Engineer: The target is a Kazal-like domain-containing protein from Harpactorini.

Target sequence: MKQTVNLKFLLIAILMTISMTKLAEGQCTNNIPCTSEYNPVCARQDTSYRTFSNRCVFNRENLCARTGAEWEFVRVGQCE

Starting minibinder: NPLKEAVEQKIGQVIIRMKIVIILIKIVDEQMKKNGPKYGKELKMMKMLLEKQKKKLIKEYKRLIKVYKNVLNQ

Computed backbone of the complex, before any changes:
Amino acid sequence: MKQTVNLKFLLIAILMTISMTKLAEGQCTNNIPCTSEYNPVCARQDTSYRTFSNRCVFNRENLCARTGAEWEFVRVGQCE
Amino acid sequence: NPLKEAVEQKIGQVIIRMKIVIILIKIVDEQMKKNGPKYGKELKMMKMLLEKQKKKLIKEYKRLIKVYKNVLNQ
């Protein structure tokens, strides 16, 4: 049987798969340009509301958000 | 479109990570069959971590698909 697996290597592989996402979190929004046009959208996260300057900025924020920290689209225009 | 490309790249990365996690789960399952009680606690812990990671990756994939749809509609 070729399946005599070194458990140390298996654990290392598992830990590497878990830790890889944390390395990229700090640069997500800085590497993705959006236009500066003002075409606002209103979005909600739990009970908080936020106006995004345009749809690109809104989508970029959601691309870079942690799972569970997404902004839900509410409407075109500013939040009140 | 740099935002579209970024979303596509992140989706690809998640798919690759899901494939790796699934392979690791298969390996852990095979070791549990082979070595059962000998390393049972360690292998159960590895399985639990991998199943958590798989659930996180599935949620991330669904989130990214939603973002992608919104980007395609702008």
């Amino acid at each position: 049987m070729k399946q005599t697996v070194n458990l140390k290597f298996l654990l290392i592989a598992i830990l590497m798969t878990i830790s890889m996402t944390k390395l990229a979190e700090g640069q997500c929004t800085n590497n993705i340009p959006c236009t500066s046009e003002y075409n606002p959208v209103c979005a909600r996260q739990d009970t908080s509301y936020r106006t995004f300057s345009n749809r690109c900025v809104f989508n970029r924020e959601n691309l870079c958000a942690r799972t569970g920290a997404e902004w839900e689209f509410v409407r075109v225009g500013q939040c009140e | 479109n740099p935002l579209k490309e970024a979303v596509e790249q992140k989706i690809g990365q998640v798919i690759i990570r899901m494939k790796i996690v699934i392979i690791l789960i298969k390996i852990v399952d095979e070791q549990m069959k082979k070595n059962g009680p000998k390393y049972g606690k360690e292998l159960k812990m590895m399985k639990m971590l991998l199943e958590k990671q798989k659930k996180k990756l599935i949620k991330e994939y669904k989130r990214l698909i939603k973002v992608y749809k919104n980007v395609l509609n702008q």

Structures and binding changes alike are computed predictions, not lab measurements.

What happens with Q53I, R63F and Q74L in the binder?

Analyst: The design ranks far worse. Originally, binder Q53 rests on target I18, Q74 rests on target R55, and R63 hydrogen-bonds to the target backbone at N62, L63 and A65. With all three made hydrophobic, no reliable pose emerges, so the loss can't be traced. The starting sequence remains the working design.

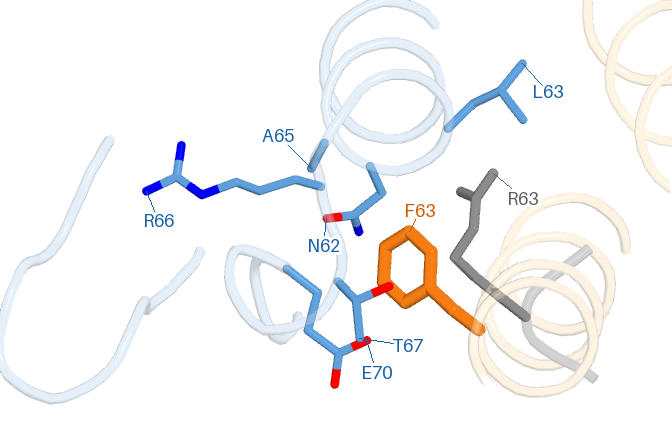
R63F near target N62, L63, A65 and E70, with the old side chain gray, the new one orange and target residues blue. Only one of the repeated predictions is pictured each time, with dashes for its possible hydrogen bonds; some don't hold up in repeat predictions, and the text doesn't count them.

Engineer: How about P2Q, V7T and R17Q?

Analyst: Predicted affinity holds about level, so they aren't kept. Binder Q2 and T7 preserve the contacts with target P33 and L63, respectively. Binder Q17 adds a hydrogen bond to target T21, and K56 a salt bridge to target E25, without any net benefit.

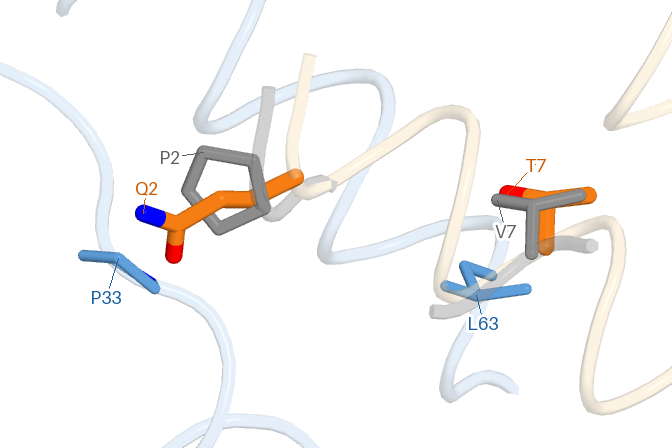
P2Q and V7T beside target P33 and L63.

Engineer: And P2L, L3R and K59S?

Analyst: That ranks worse. Binder L3 nestles among target I32, C56, N59 and R60, whereas arginine there finds no lasting partner. The new L2 takes over much of that patch, but not target I32. Losing the original leucine's fit is a plausible cost, though the mutations aren't separated.

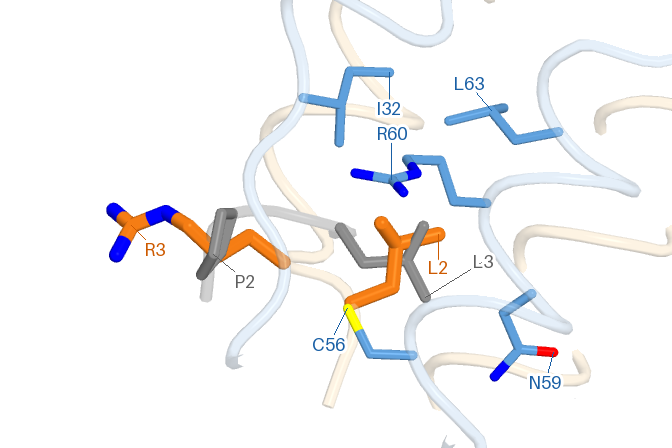
P2L and L3R near target I32, C56, N59 and R60, with the old binder laid onto the new pose.

Engineer: What do L50M, V67A and Q74H give?

Analyst: Predicted affinity falls. Binder M50 reaches target I18 as well as I14, and H74 adds a hydrogen bond to target R55. However, A67 loses the valine's hold on target N62 and L63, and binder L3 slips off target C56. The lost packing may outweigh the gains.

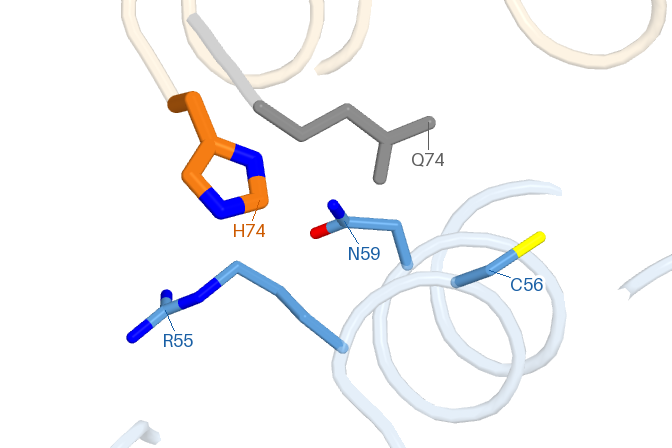
Q74H beside target R55, C56 and N59.

Engineer: What about I27W, K34N and K59H?

Analyst: The ranking is about the same, so the working design stands. The larger binder W27 covers target F9 as well as L10, and H59 settles against target T67. Meanwhile, N34 gives up the lysine's hydrogen bond to the backbone of target Q3, and binder L24 leaves target I14. These changes may cancel.

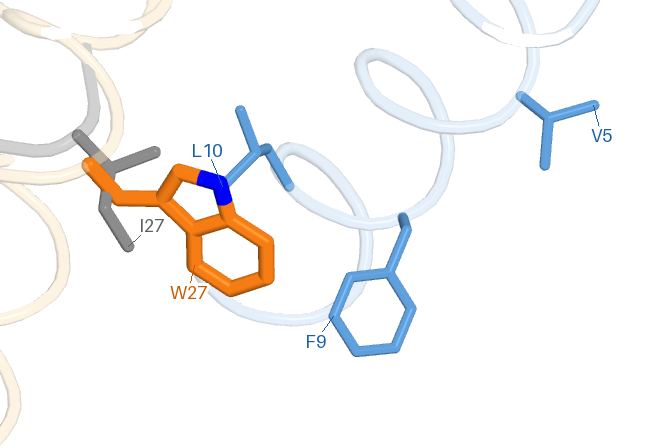
I27W near target V5, F9 and L10.

Engineer: How do P2K and A6I fare?

Analyst: They rank worse. Binder K2 still meets target P33, and I6 still meets target I32, but neighboring binder L3 loses target C56 and R60. A branched isoleucine replacing a small alanine might disturb this end of the helix, as might removing the proline.

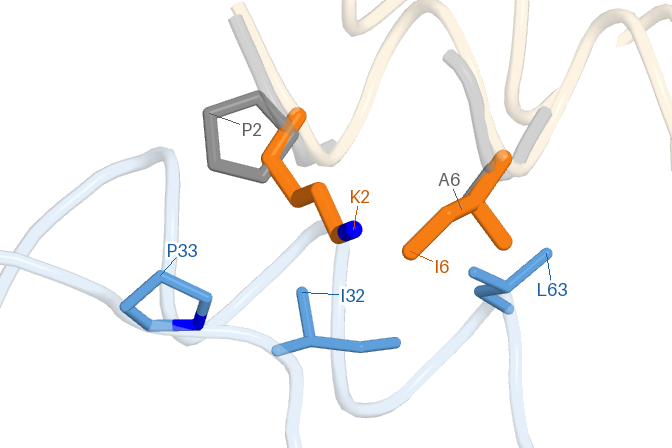
A6I and P2K beside target I32 and P33.

Engineer: And E30Q with Q74N?

Analyst: Predicted affinity is essentially unchanged, and neither is adopted. Binder position 30 has no stable target contact with either side chain. At 74, the shorter amide still lies against target R55.

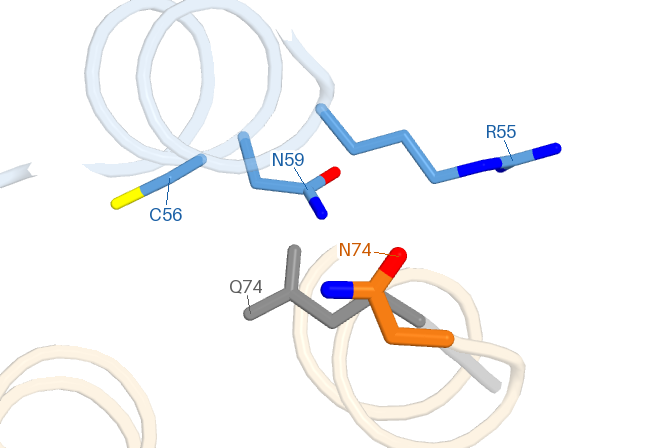
Q74N near target R55, C56 and N59.

Engineer: What comes of R17Y, L24F and R63F?

Analyst: The design ranks worse. Binder Y17 lies on target M20 and T21, and F24 extends to target L10, which binder V28 now loses. F63 touches target N62, A65 and E70 without arginine's backbone hydrogen bonds, and binder E60 loses its bond to target T67. The rings may gain packing at their neighbors' expense.

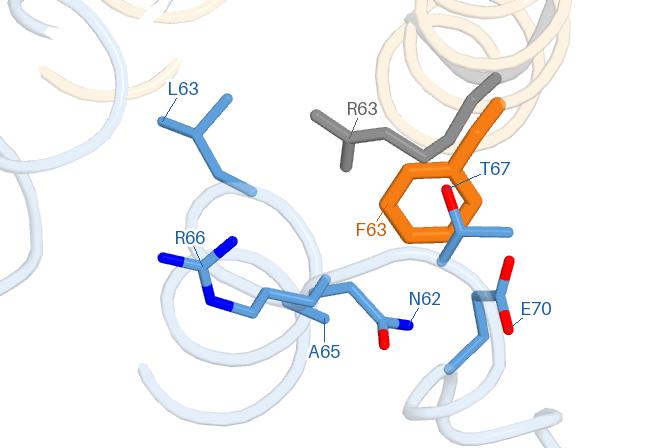
R63F among target N62, A65, T67 and E70.

Engineer: How about L43E and L50Y?

Analyst: It ranks about level and isn't kept. Binder L43 grazes target L7 and L50 rests on target I14, but neither replacement holds a contact. The pose shifts, and binder I27 and V28 come off target L10. The contacts don't explain why this costs so little.

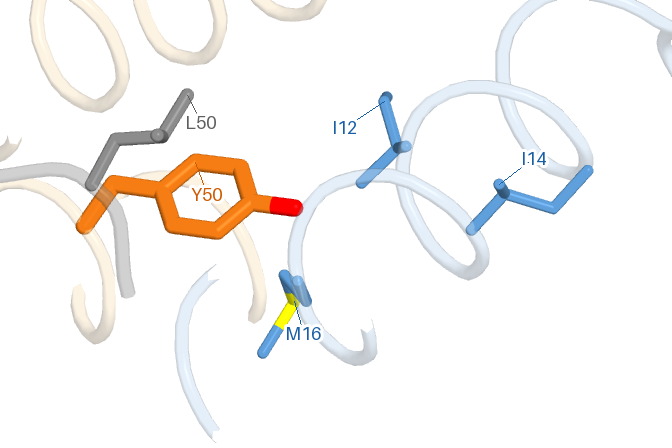
L50Y with target I12, I14 and M16.

Engineer: What about V7T, Q53N and K59R?

Analyst: Predicted affinity rises, and this becomes the working design. Binder N53 keeps the contact with target I18 and adds packing and a hydrogen bond to T21. Binder L57 also reaches T21, and L24 trades target A13 for T17. Since T7 and R59 behave much like their predecessors, the shorter amide pairing with a threonine is the likeliest contributor, though it isn't tested alone.

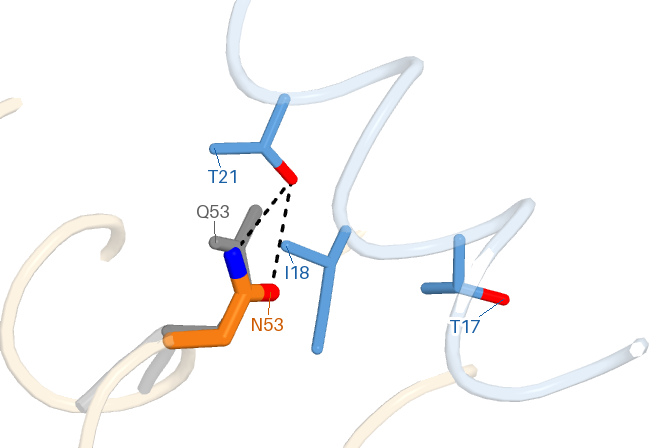
Q53N beside target T17, I18 and T21.

Engineer: From there, what do M46W, R63Y and N70T do?

Analyst: The design ranks far worse. Binder W46 meets the same target residues as methionine: L7, L10, L11 and I14. Y63 keeps a hydrogen bond to the backbone of target N62 but not L63 or A65, and binder L57 loses target T21. Rigid rings may fit these sites poorly, but the contacts don't fully explain so large a drop.

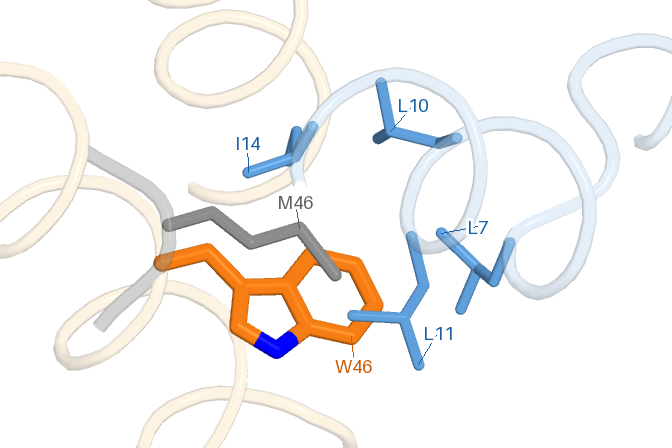
M46W against target L7, L10, L11 and I14.

Engineer: And K10D, V21Q and M46K?

Analyst: Predicted affinity falls sharply, with no dependable pose to inspect. In the working design, binder K10 leans on target L63, V21 skims target T17, and M46 sits among target leucines and an isoleucine. Burying lysine's charge there would probably be costly, though the other mutations could contribute.

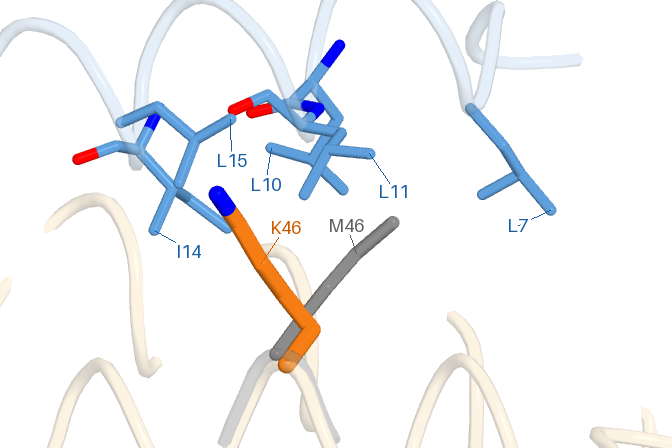
M46K laid onto the earlier design's pose, near target L7, L10, L11 and I14.

Engineer: What happens with L57N, E60N and R63P?

Analyst: This ranks better, and all three carry forward. Binder N60 keeps the hydrogen bond to target T67 and adds one to E25, so a neutral amide may suit that acidic neighbor better than glutamate. N57 only brushes target T21, while binder R17 now lies on M20 and T21. P63 still touches target E70 but loses arginine's backbone bonds, which are evidently dispensable here. Proline usually strains a helix, and its own effect is unknown.

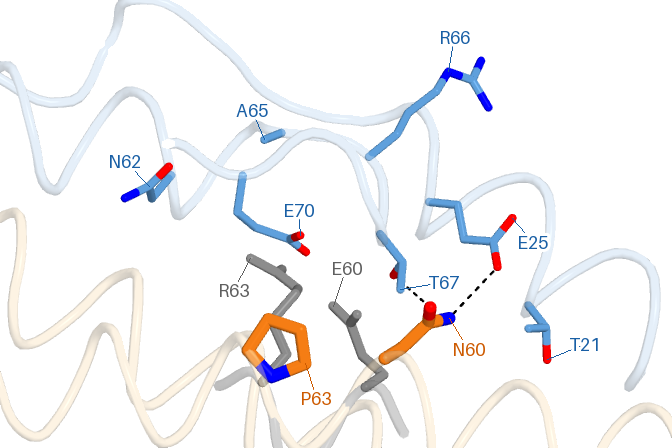
R63P and E60N near target E25, N62, T67 and E70.

Engineer: How do L64Y, N70S and Q74Y fare on that design?

Analyst: They rank far worse, and the binder can't be placed reliably. Beforehand, binder Q74 rests on target R55 and hydrogen-bonds to its backbone, L64 grazes target L63, and N70 grazes target F58 and N59. The tyrosines may be too bulky, but that is conjecture.

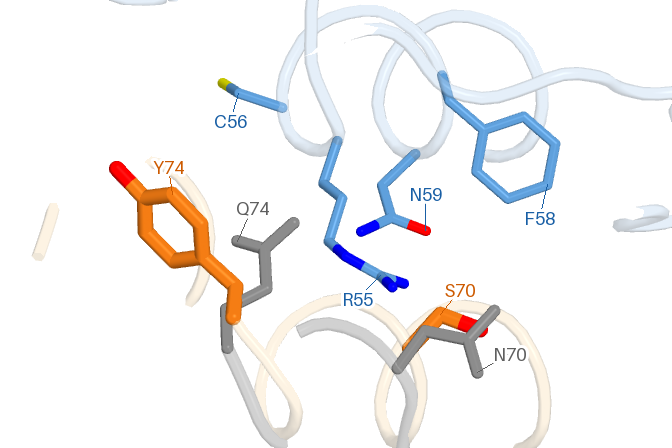
Q74Y and N70S laid onto the earlier design's pose, near target R55, F58 and N59.

Engineer: What about P2Q, L24G and R59K?

Analyst: There is a large fall in predicted affinity. Binder L24 sits against target A13 and I14, whereas glycine hardly reaches the target. The pose shifts, with binder R17 losing target M20 and V28 losing target L10. Positions 2 and 59 keep their contacts, so suspicion falls on glycine, which removes a hydrophobic side chain and tends to loosen helices.

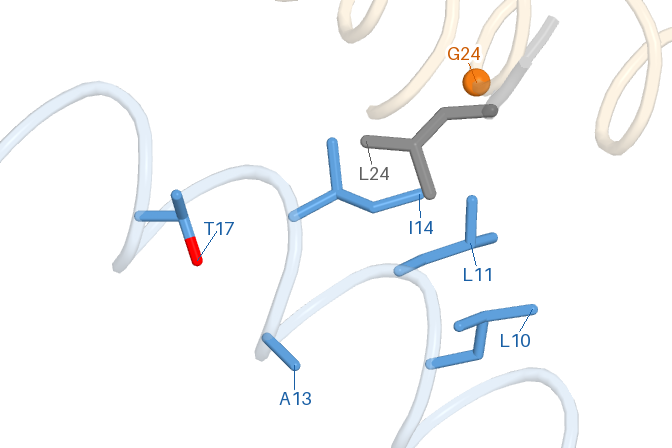
L24G near target L11, A13 and I14.

Engineer: And A6M, L43Y and L64I?

Analyst: That ranks far worse and yields no trustworthy pose. In the working design, binder A6 contacts target I32, L43 contacts target L7, and L64 lightly meets target L63. Both larger side chains tried at position 6 appear in poorer designs, hinting at limited room, but neither comes alone.

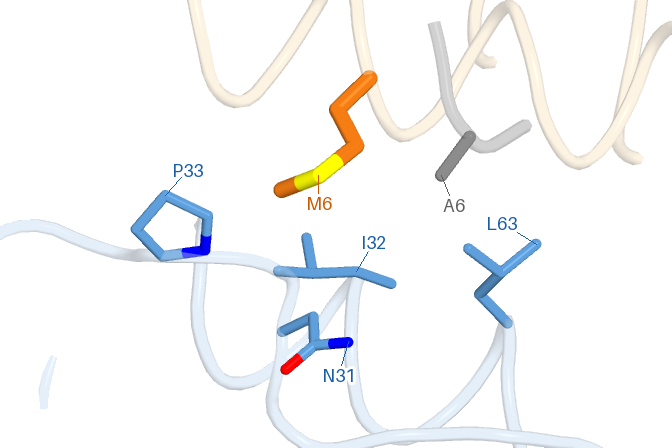
A6M laid onto the earlier design's pose, near target N31, I32 and P33.

Engineer: What do L24R, Y39F and N60R give?

Analyst: Predicted affinity falls steeply, and the new contacts are too uncertain to read. The mutations alter binder L24 on target A13 and I14, Y39 on target L7, and N60 between target E25 and T67. A charge at 24 seems ill suited to that nonpolar surface, though the blame can't be assigned.

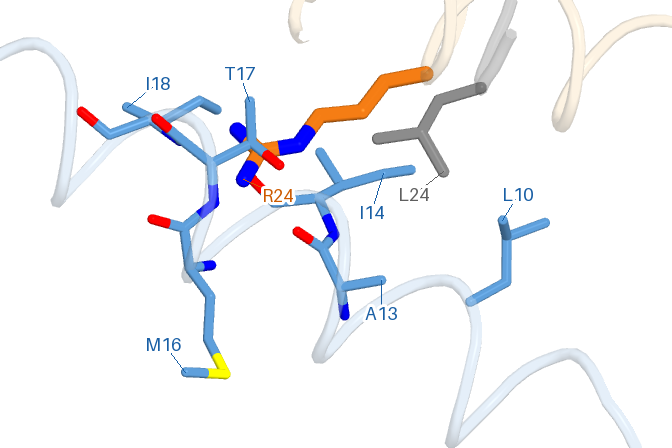
L24R laid onto the earlier design's pose, near target A13, I14 and T17.

Engineer: How about R17L and K34E?

Analyst: The design ranks better, and both are kept. Binder L17 covers target M20 and T21 as arginine did, while position 34 has no lasting contact before or after. Binder I20 gains packing on target T17, N53 on target T21, and N70 hydrogen-bonds to target N59, although N60 loses its bond to target E25. An uncharged leucine may suit the methionine better, but K34E could also contribute.

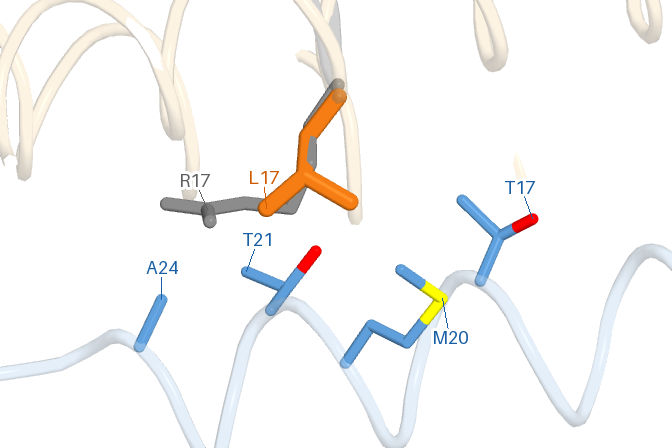
R17L beside target T17, M20, T21 and A24.

Engineer: Which design ranks best overall?

Analyst: That one, which carries V7T, R17L, K34E, Q53N, L57N, K59R, E60N and R63P. It ranks far better than the start, and its interface is predicted with confidence.

Final sequence: NPLKEATEQKIGQVIILMKIVIILIKIVDEQMKENGPKYGKELKMMKMLLEKNKKKNIRNYKPLIKVYKNVLNQ

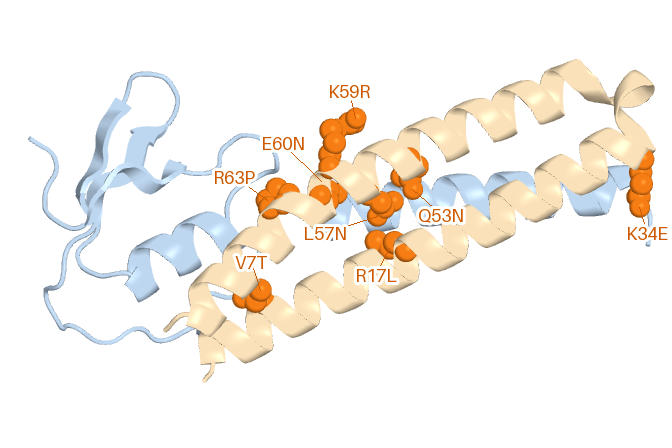
The whole final complex, with the target pale blue, the binder pale orange and side chains that differ from the start as orange spheres.

Engineer: So what does this target want from a binder?

Analyst: The predictions favor hydrophobic side chains along the target's N-terminal helix. Binder M46 covers target L7, L10, L11 and I14, and binder L24 covers target A13 and I14, supported by binder I27, V28, Y39 and L50. Farther along, binder L17 meets target M20 and T21.

At the target's other patch, around I32, N59 and L63, they favor keeping binder L3, a small A6, and V67 and V71. Short neutral amides seem to suit the polar sites, with binder N53 bonding to target T21, N60 to target T67 and N70 to target N59. Binder K56 pairs with target E25, and K10 bonds to the target backbone at Q27 and L63.

The predictions argue against charge at binder positions 3, 24 and 46, glycine at 24, alanine at 67, extra bulk at 6, and aromatics at 46 or 63. All these preferences are inferred from mutations made in groups, and added contacts often come without any rise in predicted affinity.